The target is a winged helix-turn-helix transcriptional regulator from Absicoccus: MVVHMRTIQRINQINDEINCLYHAASTKMGLADSEMMILYLLHDHEKLSQSDIIQRTGMTKQTVNSAIRRMEKGGWIHLGKRTQHRRIISLTLLGKQVLQQVLGPFIQAEEKIFDDWSQEEINLFLKLNCRYRDQLRHIVDHLSSERR

The starting antibody Fv, numbered sequentially along each chain: VH: QVQLQQSDAELVKPGASVKISCKASGYSALLLRSHWAKQKPEQGLEWIGYILILWGEIKYNEKFKGKATLTADKSSSTAYMQLNSLTSEDSAVYFCKRGIAGHWGQGTTLTVSS VL: DIQMTQSPASLSVSVGETVTITCRASENIDDELAWYQQKQGKSPQLLVYAADKLEDGVPSRFSGSGSGTQYSLKINSLQSEDFGSYYCQHYYKDPHTFGGGTRLEIK

Backbone model:
């Protein structure tokens, strides 16, 4: 059997399937994808600004703004006072409850994926993903550069 | 976005009980607190309390303890408010809302009359 | 309980005028305040939340301001569709009390 998929094609197929699985998870948890992503970040980082969320997730400013407004009106987050064009986002008691009791079990189950991996496999996976990310960043950084 | 549908207007006799429903659809509907408010004709709004459908967390305005009983059905994403021992003072429009700020449902008019 | 004192109770104004409605809380509510418009026979409609954030679809002639215990809703260049009742509500702690309301009538 001789079907040669380019390496990028194989990676893209895997990423698409992973993205579909995360979307299925958010749907089953009753969360919009953007809400799940923001709650996930707040699990890992106690205080974030709107710009932090945009930078870390790659979501558009409009998508992040819309999610933040819904979550604030829903009573899940507080926004602090605007200082220097920044507001710090933090969880309310209800937001902490949603994070801990709805998203938390999913995060814990996710981490268990690696229980059967050796430390060498984990380290190699991280190293290779970092190398791929860095090389992709280099390509993207040169897309709008003037050629000499 | 959450869409809200309240049950139809009720006409009941003094001393009876009534159960008003508020059904929500859309994502996150179970994870938002369902708030209730009362408005008598030509008067202001009073906050009654809330229920969080997913976990059954309930809070009442002390004024409405014993008058109102909040329950929910998780499978239909429906919040209920039962009003007991009805008098003419309970005649009002009752509104529901999901979340701490937002649009209220269309309202349910309760008329208590002999 | 936090008491919300809303003023004025009623106001008669002409189209094109600027109106300011105020709410005073009996204690700090940390900007956790919403403004609602209610037309006759309708449910309340959100105008402003978190004291100064305009809800999507609400005309820019509406604005909220304030902090601590003092909050205001301002309507610039009043339009004929703006008449009705206006309420503030805090959501800082239970119970989430409403202001007494302001009936805005067209002169």
């Amino acid at each position: 059997m001789v079907v040669h998929m380019r390496t990028i094609q194989r990676i893209n197929q895997i990423n698409d399937e992973i993205n579909c699985l995360y979307h299925a998870a958010s749907t089953k948890m009753g969360l919009a994808d953007s809400e799940m992503m923001i709650l996930y970040l707040l699990h890992d980082h106690e205080k974030l600004s709107q710009s932090d969320i945009i930078q870390r997730t790659g979501m558009t400013k409009q998508t992040v703004n819309s999610a933040i407004r819904r979550m604030e009106k829903g009573g899940w987050i507080h926004l602090g006072k605007r200082t220097q064009h920044r507001r710090i986002i933090s969880l309310t008691l209800l937001g902490k409850q949603v994070l801990q009791q709805v998203l938390g079990p999913f995060i814990q189950a996710e981490e268990k994926i690696f229980d059967d991996w050796s430390q060498e496999e984990i380290n190699l996976f991280l190293k290779l993903n970092c190398r791929y990310r860095d090389q992709l960043r280099h390509i993207v950084d040169h897309l709008s550069s003037e050629r000499r | 976005q959450v869409q809200l549908q309240q049950s139809d207007a009720e006409l009941v006799k003094p001393g009876a009980s009534v159960k008003i429903s508020c059904k929500a659809s859309g994502y996150s509907a179970l994870l938002l607190r369902s708030h209730w408010a009362k408005q008598k004709p030509e008067q202001g709004l009073e906050w009654i309390g809330y229920i969080l459908i997913l976990w059954g967390e309930i809070k009442y305005n002390e004024k409405f303890k014993g008058k109102a009983t909040l329950t929910a059905d998780k499978s239909s994403s429906t919040a209920y408010m039962q009003l007991n021992s009805l008098t003419s003072e309970d005649s009002a429009v009752y509104f529901c809302k999901r979340g701490i700020a937002g649009h209220w449902g269309q309202g349910t008019t309760l008329t208590v009359s002999s | 309980d936090i008491q919300m004192t809303q003023s004025p109770a009623s106001l008669s104004v002409s189209v094109g005028e600027t109106v300011t409605i105020t709410c005073r809380a009996s204690e700090n509510i940390d900007d956790e305040l919403a403004w609602y418009q209610q037309k006759q026979g309708k449910s309340p409609q959100l105008l402003v939340y978190a004291a100064d954030k305009l809800e999507d679809g609400v005309p820019s002639r509406f604005s909220g301001s304030g902090s601590g215990t003092q909050y205001s809703l301002k309507i610039n260049s009043l339009q004929s569709e703006d008449f009705g009742s206006y309420y503030c509500q805090h959501y800082y702690k239970d119970p989430h009390t409403f202001g007494g309301g302001t009936r805005l009538e067209i002169k």

All structures and binding effects described here are computed, not measured.

## VH I100L

Q: In CDR-H3, VH I100 shares a backbone hydrogen bond with target K73 and rests against target G75. Is the I100L mutant predicted to be better, worse or tied?

A: Better, and it becomes the incumbent, the design to beat. Leucine keeps both interactions, so the contacts do not explain the gain.

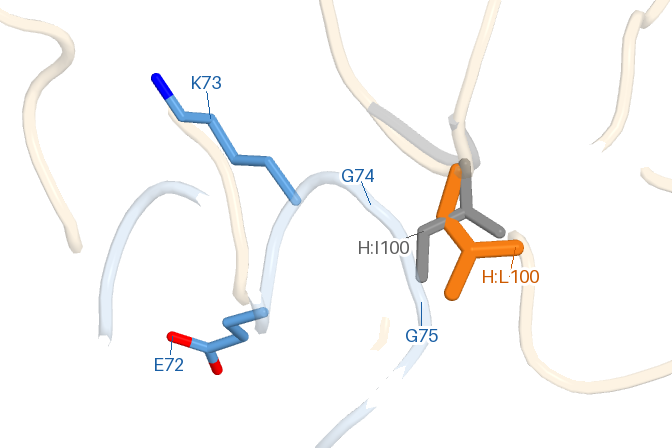
VH I100L, with the old side chain gray, the new one orange, and target E72, K73, G74 and G75 blue. In every panel, a dashed line is a polar contact in that particular model; only those that persist from model to model count as bonds in the text.

## VH L52P with VL A50M, D52N and D56T

Q: VH L52 grazes target L94 and Q97, and VL A50 grazes target E72. VL D52 and D56 form salt bridges with target R87 and R69, respectively. After these substitutions, how does predicted binding compare with the incumbent's?

A: It is far worse, and the complex cannot be modelled reliably. Removing two acids may contribute, as may proline's constraint on CDR-H2, but their effects cannot be separated.

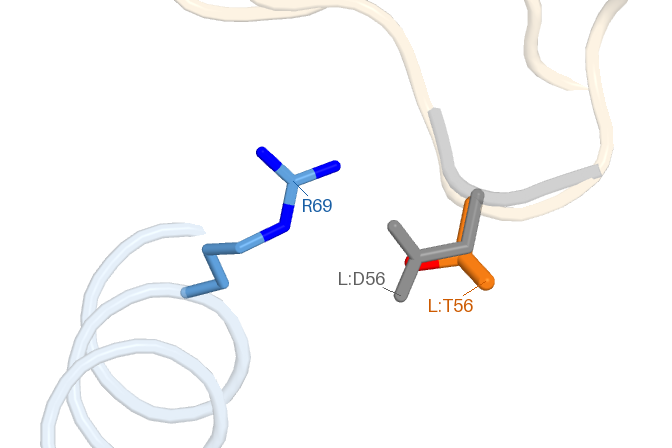
VL D56T, overlaid on the incumbent's pose beside target R69.

## VH L54I and A101S with VL D30W and Y49F

Q: VH L54 and VL D30 brush target V102 and H78, respectively, and VH A101 bonds backbone to backbone with target K73. VL Y49 lies against target R69, E72 and K73, hydrogen-bonding to the arginine. Is this mutant a predicted upgrade or downgrade?

A: A large downgrade, with no dependable binding geometry. Phenylalanine lacks tyrosine's hydrogen-bonding hydroxyl, one of several possible causes.

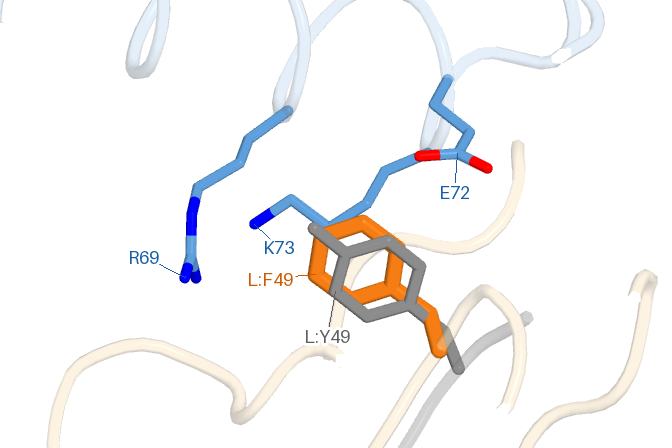
VL Y49F with target R69, E72 and K73.

## VH L52I

Q: VH L52, in CDR-H2, only skims target L94 and Q97. Does L52I leave predicted affinity intact?

A: No, predicted affinity drops. Isoleucine skims the same residues, but VH L31 loses its backbone hydrogen bond to target W76. VH W55 loses contact with target V102 while gaining a hydrogen bond to target Q101. Branching nearer the backbone may nudge neighboring residues.

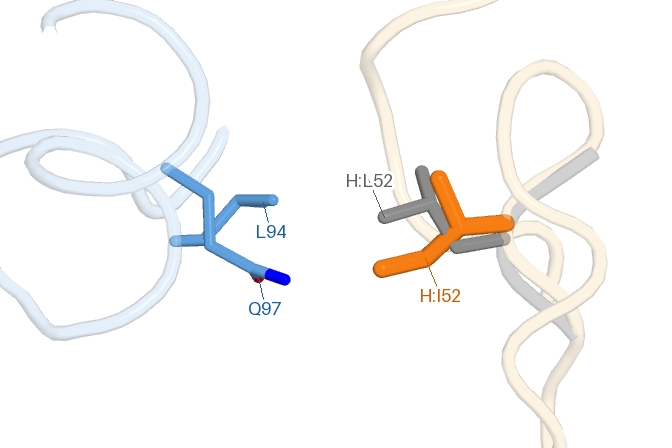
VH L52I with target L94 and Q97.

## VH L54Y, W55F and A101V with VL E55D

Q: VH L54 brushes target V102, and VH W55 covers target Q97, V98, Q101 and V102. Target K73 has a backbone bond with VH A101 and a salt bridge with VL E55. Is the prediction better, worse or a tie?

A: Better, and all four substitutions carry forward. VH Y54 now packs against target V102, while VH F55 keeps tryptophan's partners. VH V101 adds packing to its bond with target K73, and VL D55 preserves the salt bridge. Fuller nonpolar contact may help, though no single substitution can take the credit.

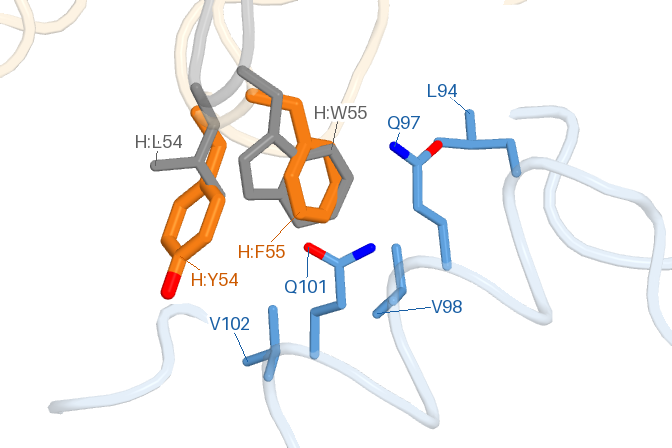
VH W55F and L54Y with target L94, Q97, V98, Q101 and V102.

## VH V101Y with VL E32N, Y49Q and D56N

Q: VH V101 holds target K73, and VL E32 grazes target H78. VL Y49 lies against target E72 and K73 and hydrogen-bonds to target R69, the salt-bridge partner of VL D56. How is this mutant expected to bind relative to the incumbent?

A: Far worse, and its placement is uncertain. Plausible causes include the lost charge and aromatic ring near target R69, or crowding by VH Y101.

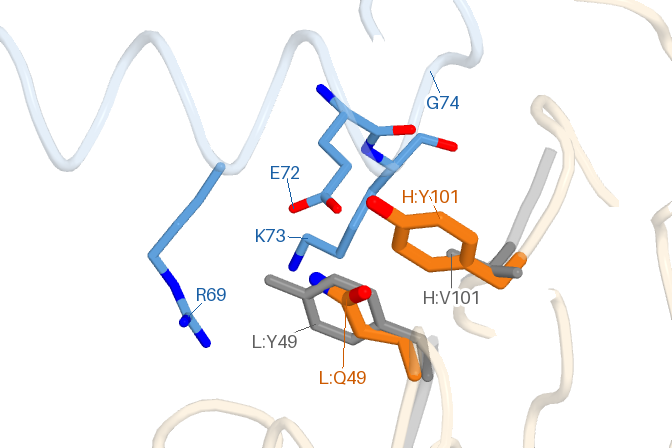
VL Y49Q and VH V101Y, overlaid on the incumbent's pose with target R69, E72, K73 and G74.

## VH L100I

Q: VH L100 bonds to the backbone of target K73 and touches target G75. For predicted binding, is restoring isoleucine an upgrade or a downgrade?

A: A downgrade, consistent with the first mutant. Isoleucine keeps the bond and touches target K73, G74 and G75, so wider contact need not mean improvement. Leucine may better suit the loop's conformation.

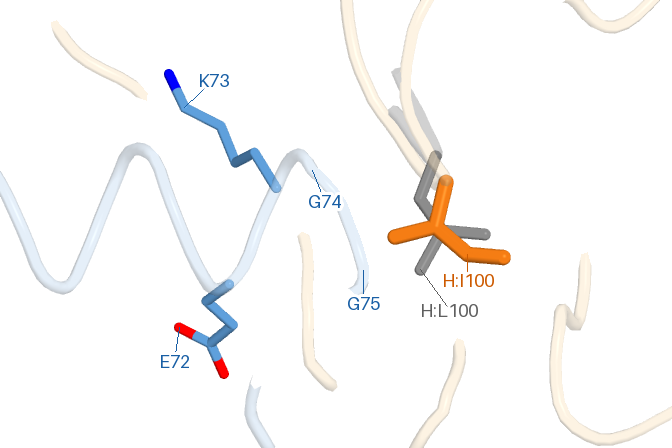
VH L100I with target E72, K73, G74 and G75.

## VL D55Y

Q: VL D55, in CDR-L2, forms a salt bridge with target K73. Does predicted affinity hold up after D55Y?

A: No, it is predicted to fall sharply, and no trustworthy pose emerges. Glutamate and aspartate both pair with this lysine, so a bulky, neutral ring probably sacrifices a useful charge match.

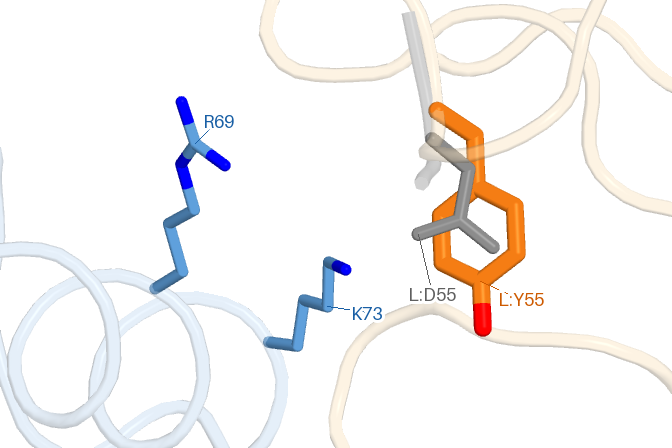
VL D55Y with target R69 and K73.

## VH S28T, G99A and V101T with VL D55M

Q: VH S28 hydrogen-bonds to target G30 and E35 and touches target W76. VH G99 skims target K73 and G74, while VH V101 and VL D55 both engage that lysine. Should this mutant's predicted binding be tagged better, worse or tie?

A: Worse by a wide margin, with no reliable model of the complex. Losing the VL D55 charge is again a suspect, but the accompanying substitutions prevent a firm attribution.

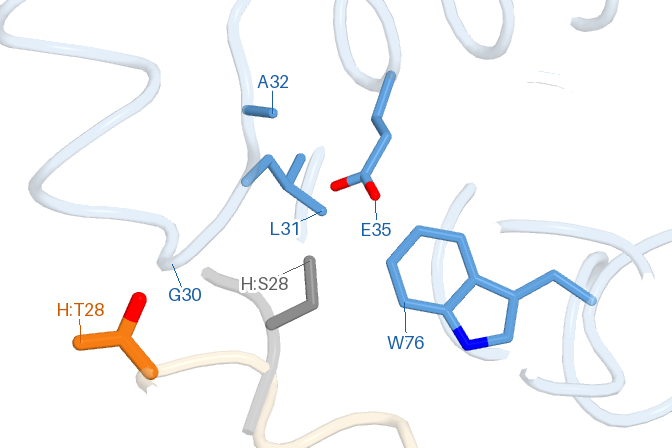
VH S28T, overlaid on the incumbent's pose with target G30, L31, A32, E35 and W76.

## VH L31M, L52A and F55I with VL L54Y

Q: VH L31 nestles among target L31, W76 and V98, VH L52 grazes target L94, and VH F55 covers target Q97, V98, Q101 and V102. VL L54 makes a backbone hydrogen bond to target R69. Following these substitutions, how does modelled binding compare?

A: It is worse than the incumbent's. VH M31 touches target G30, W76, V98 and V102, and VL Y54 keeps its bond. However, VH A52 makes no stable contact, VH I55 reaches only target Q97 and Q101, and VH S28 loses its backbone-to-backbone bond with target G30. Thinner coverage of the target's helix may contribute.

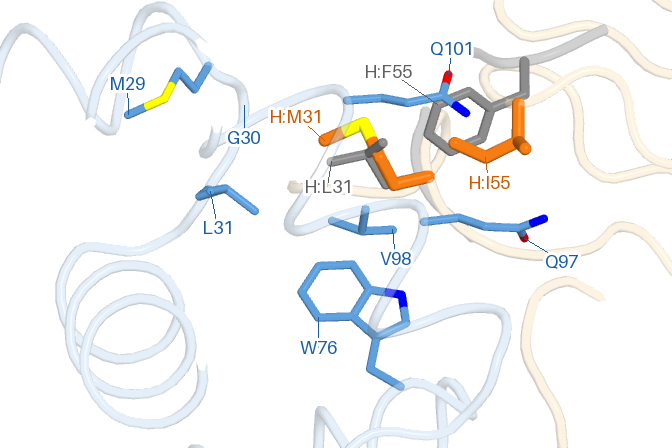
VH L31M and F55I with target G30, L31, W76, Q97, V98 and Q101.

## VH L31W

Q: VH L31, in CDR-H1, sits against target L31, W76 and V98, with a backbone hydrogen bond to the tryptophan. Is L31W an expected upgrade or downgrade for binding?

A: A large downgrade. VH W31 keeps its interactions with target W76 and bonds to the backbone of target M29, but trades target L31 and V98 for M29 and V102. VH Y54 loses its packing against target V102. The ring seems too large for leucine's niche.

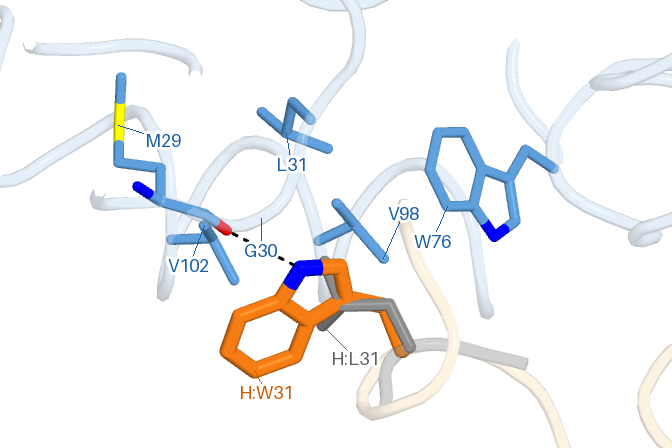
VH L31W with target M29, G30, L31, W76, V98 and V102.

## VH Y27N

Q: VH Y27, in CDR-H1, leans on target A32. Does Y27N preserve computed affinity?

A: No, computed affinity drops. Asparagine still touches target A32, and VH L52 gains packing against target L94. A small polar amide probably covers alanine's methyl group less well than an aromatic ring does.

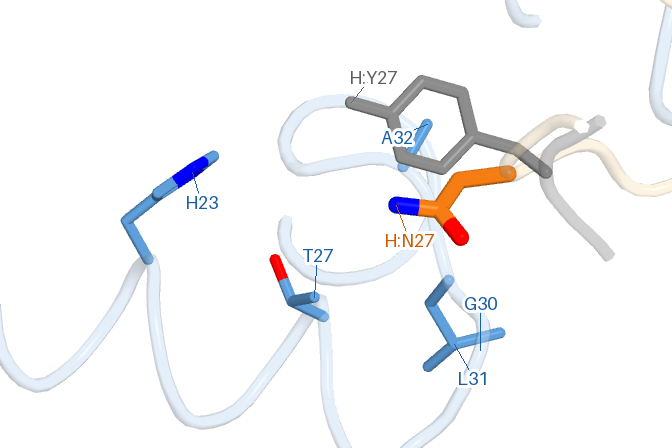
VH Y27N with target H23, T27, G30, L31 and A32.

## VH S28M

Q: VH S28 hydrogen-bonds to target E35 and the backbone of target G30, and touches target W76. Is S28M predicted to be better, worse or tied?

A: Worse. Methionine contacts target E35, R70 and W76, but of serine's hydrogen bonds only the backbone-to-backbone one with target G30 survives. Extra packing apparently cannot replace a well-placed hydroxyl.

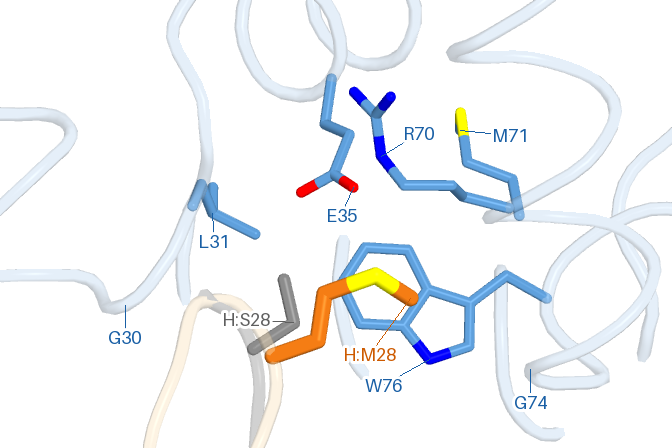
VH S28M with target G30, E35, R70 and W76.

## VH R33K

Q: VH R33, in CDR-H1, makes only glancing contact with target L94. Following R33K, how does predicted binding compare with the incumbent's?

A: It is better, and this mutant becomes the incumbent. VH K33 and L52 both pack against target L94. Lysine keeps the charge with a smaller tip, which may let its hydrocarbon stem settle closer.

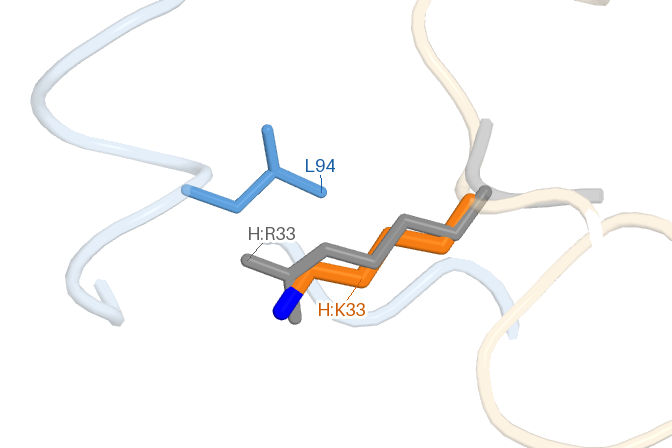
VH R33K with target L94.

## VH L52W

Q: VH L52 now rests against target L94. For predicted binding, is L52W an upgrade or a downgrade?

A: A large downgrade. Tryptophan reaches target L94, Q97 and V98, but VH L31 loses its contact with target V98 and its backbone bond to target W76. As with VH L52I, reshaping this position appears to disturb CDR-H1.

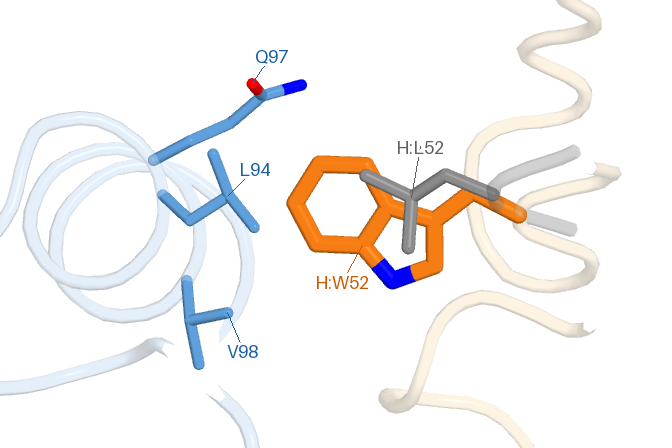
VH L52W with target L94, Q97 and V98.

## What the predictions favor

The best design carries VH R33K, L54Y, W55F, I100L and A101V with VL E55D. It has a confidently modelled interface and is predicted to bind far better than the start.

Its sequence: VH: QVQLQQSDAELVKPGASVKISCKASGYSALLLKSHWAKQKPEQGLEWIGYILIYFGEIKYNEKFKGKATLTADKSSSTAYMQLNSLTSEDSAVYFCKRGLVGHWGQGTTLTVSS VL: DIQMTQSPASLSVSVGETVTITCRASENIDDELAWYQQKQGKSPQLLVYAADKLDDGVPSRFSGSGSGTQYSLKINSLQSEDFGSYYCQHYYKDPHTFGGGTRLEIK

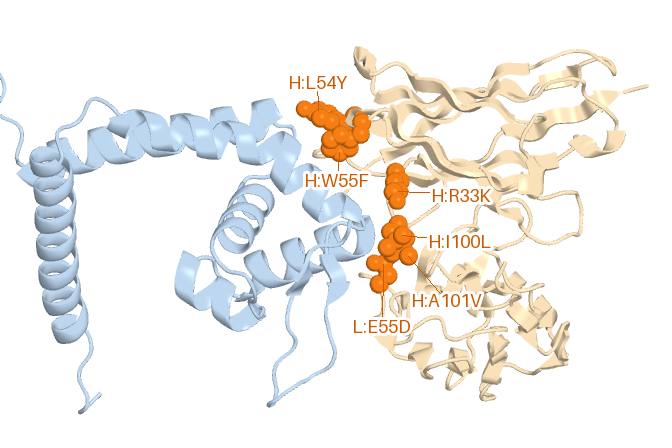
The final complex, with the target pale blue, the binder pale orange and side chains that differ from the start as orange spheres.

In CDR-H1, the predictions favor tyrosine at VH 27 over target A32, a small hydroxyl at VH 28 for target G30 and E35, and leucine at VH 31 against target W76 and V98. Along the target helix from L94 to V102, they favor lysine at VH 33 and leucine at VH 52. Aromatic rings at VH 54 and 55 also fit, though they arrive within a group of substitutions.

Around target K73, the favored arrangement is backbone hydrogen bonding from VH 100 and 101, with leucine preferred to isoleucine at VH 100. Acids at VL 55 and 56 meet target K73 and R69, alongside VL Y49. Of these VL positions, only 55 is tested alone.

The predictions argue against removing those acids, replacing the VH 28 serine with a long nonpolar chain, or putting tryptophan at VH 31 or 52, where new contacts come at the expense of established ones.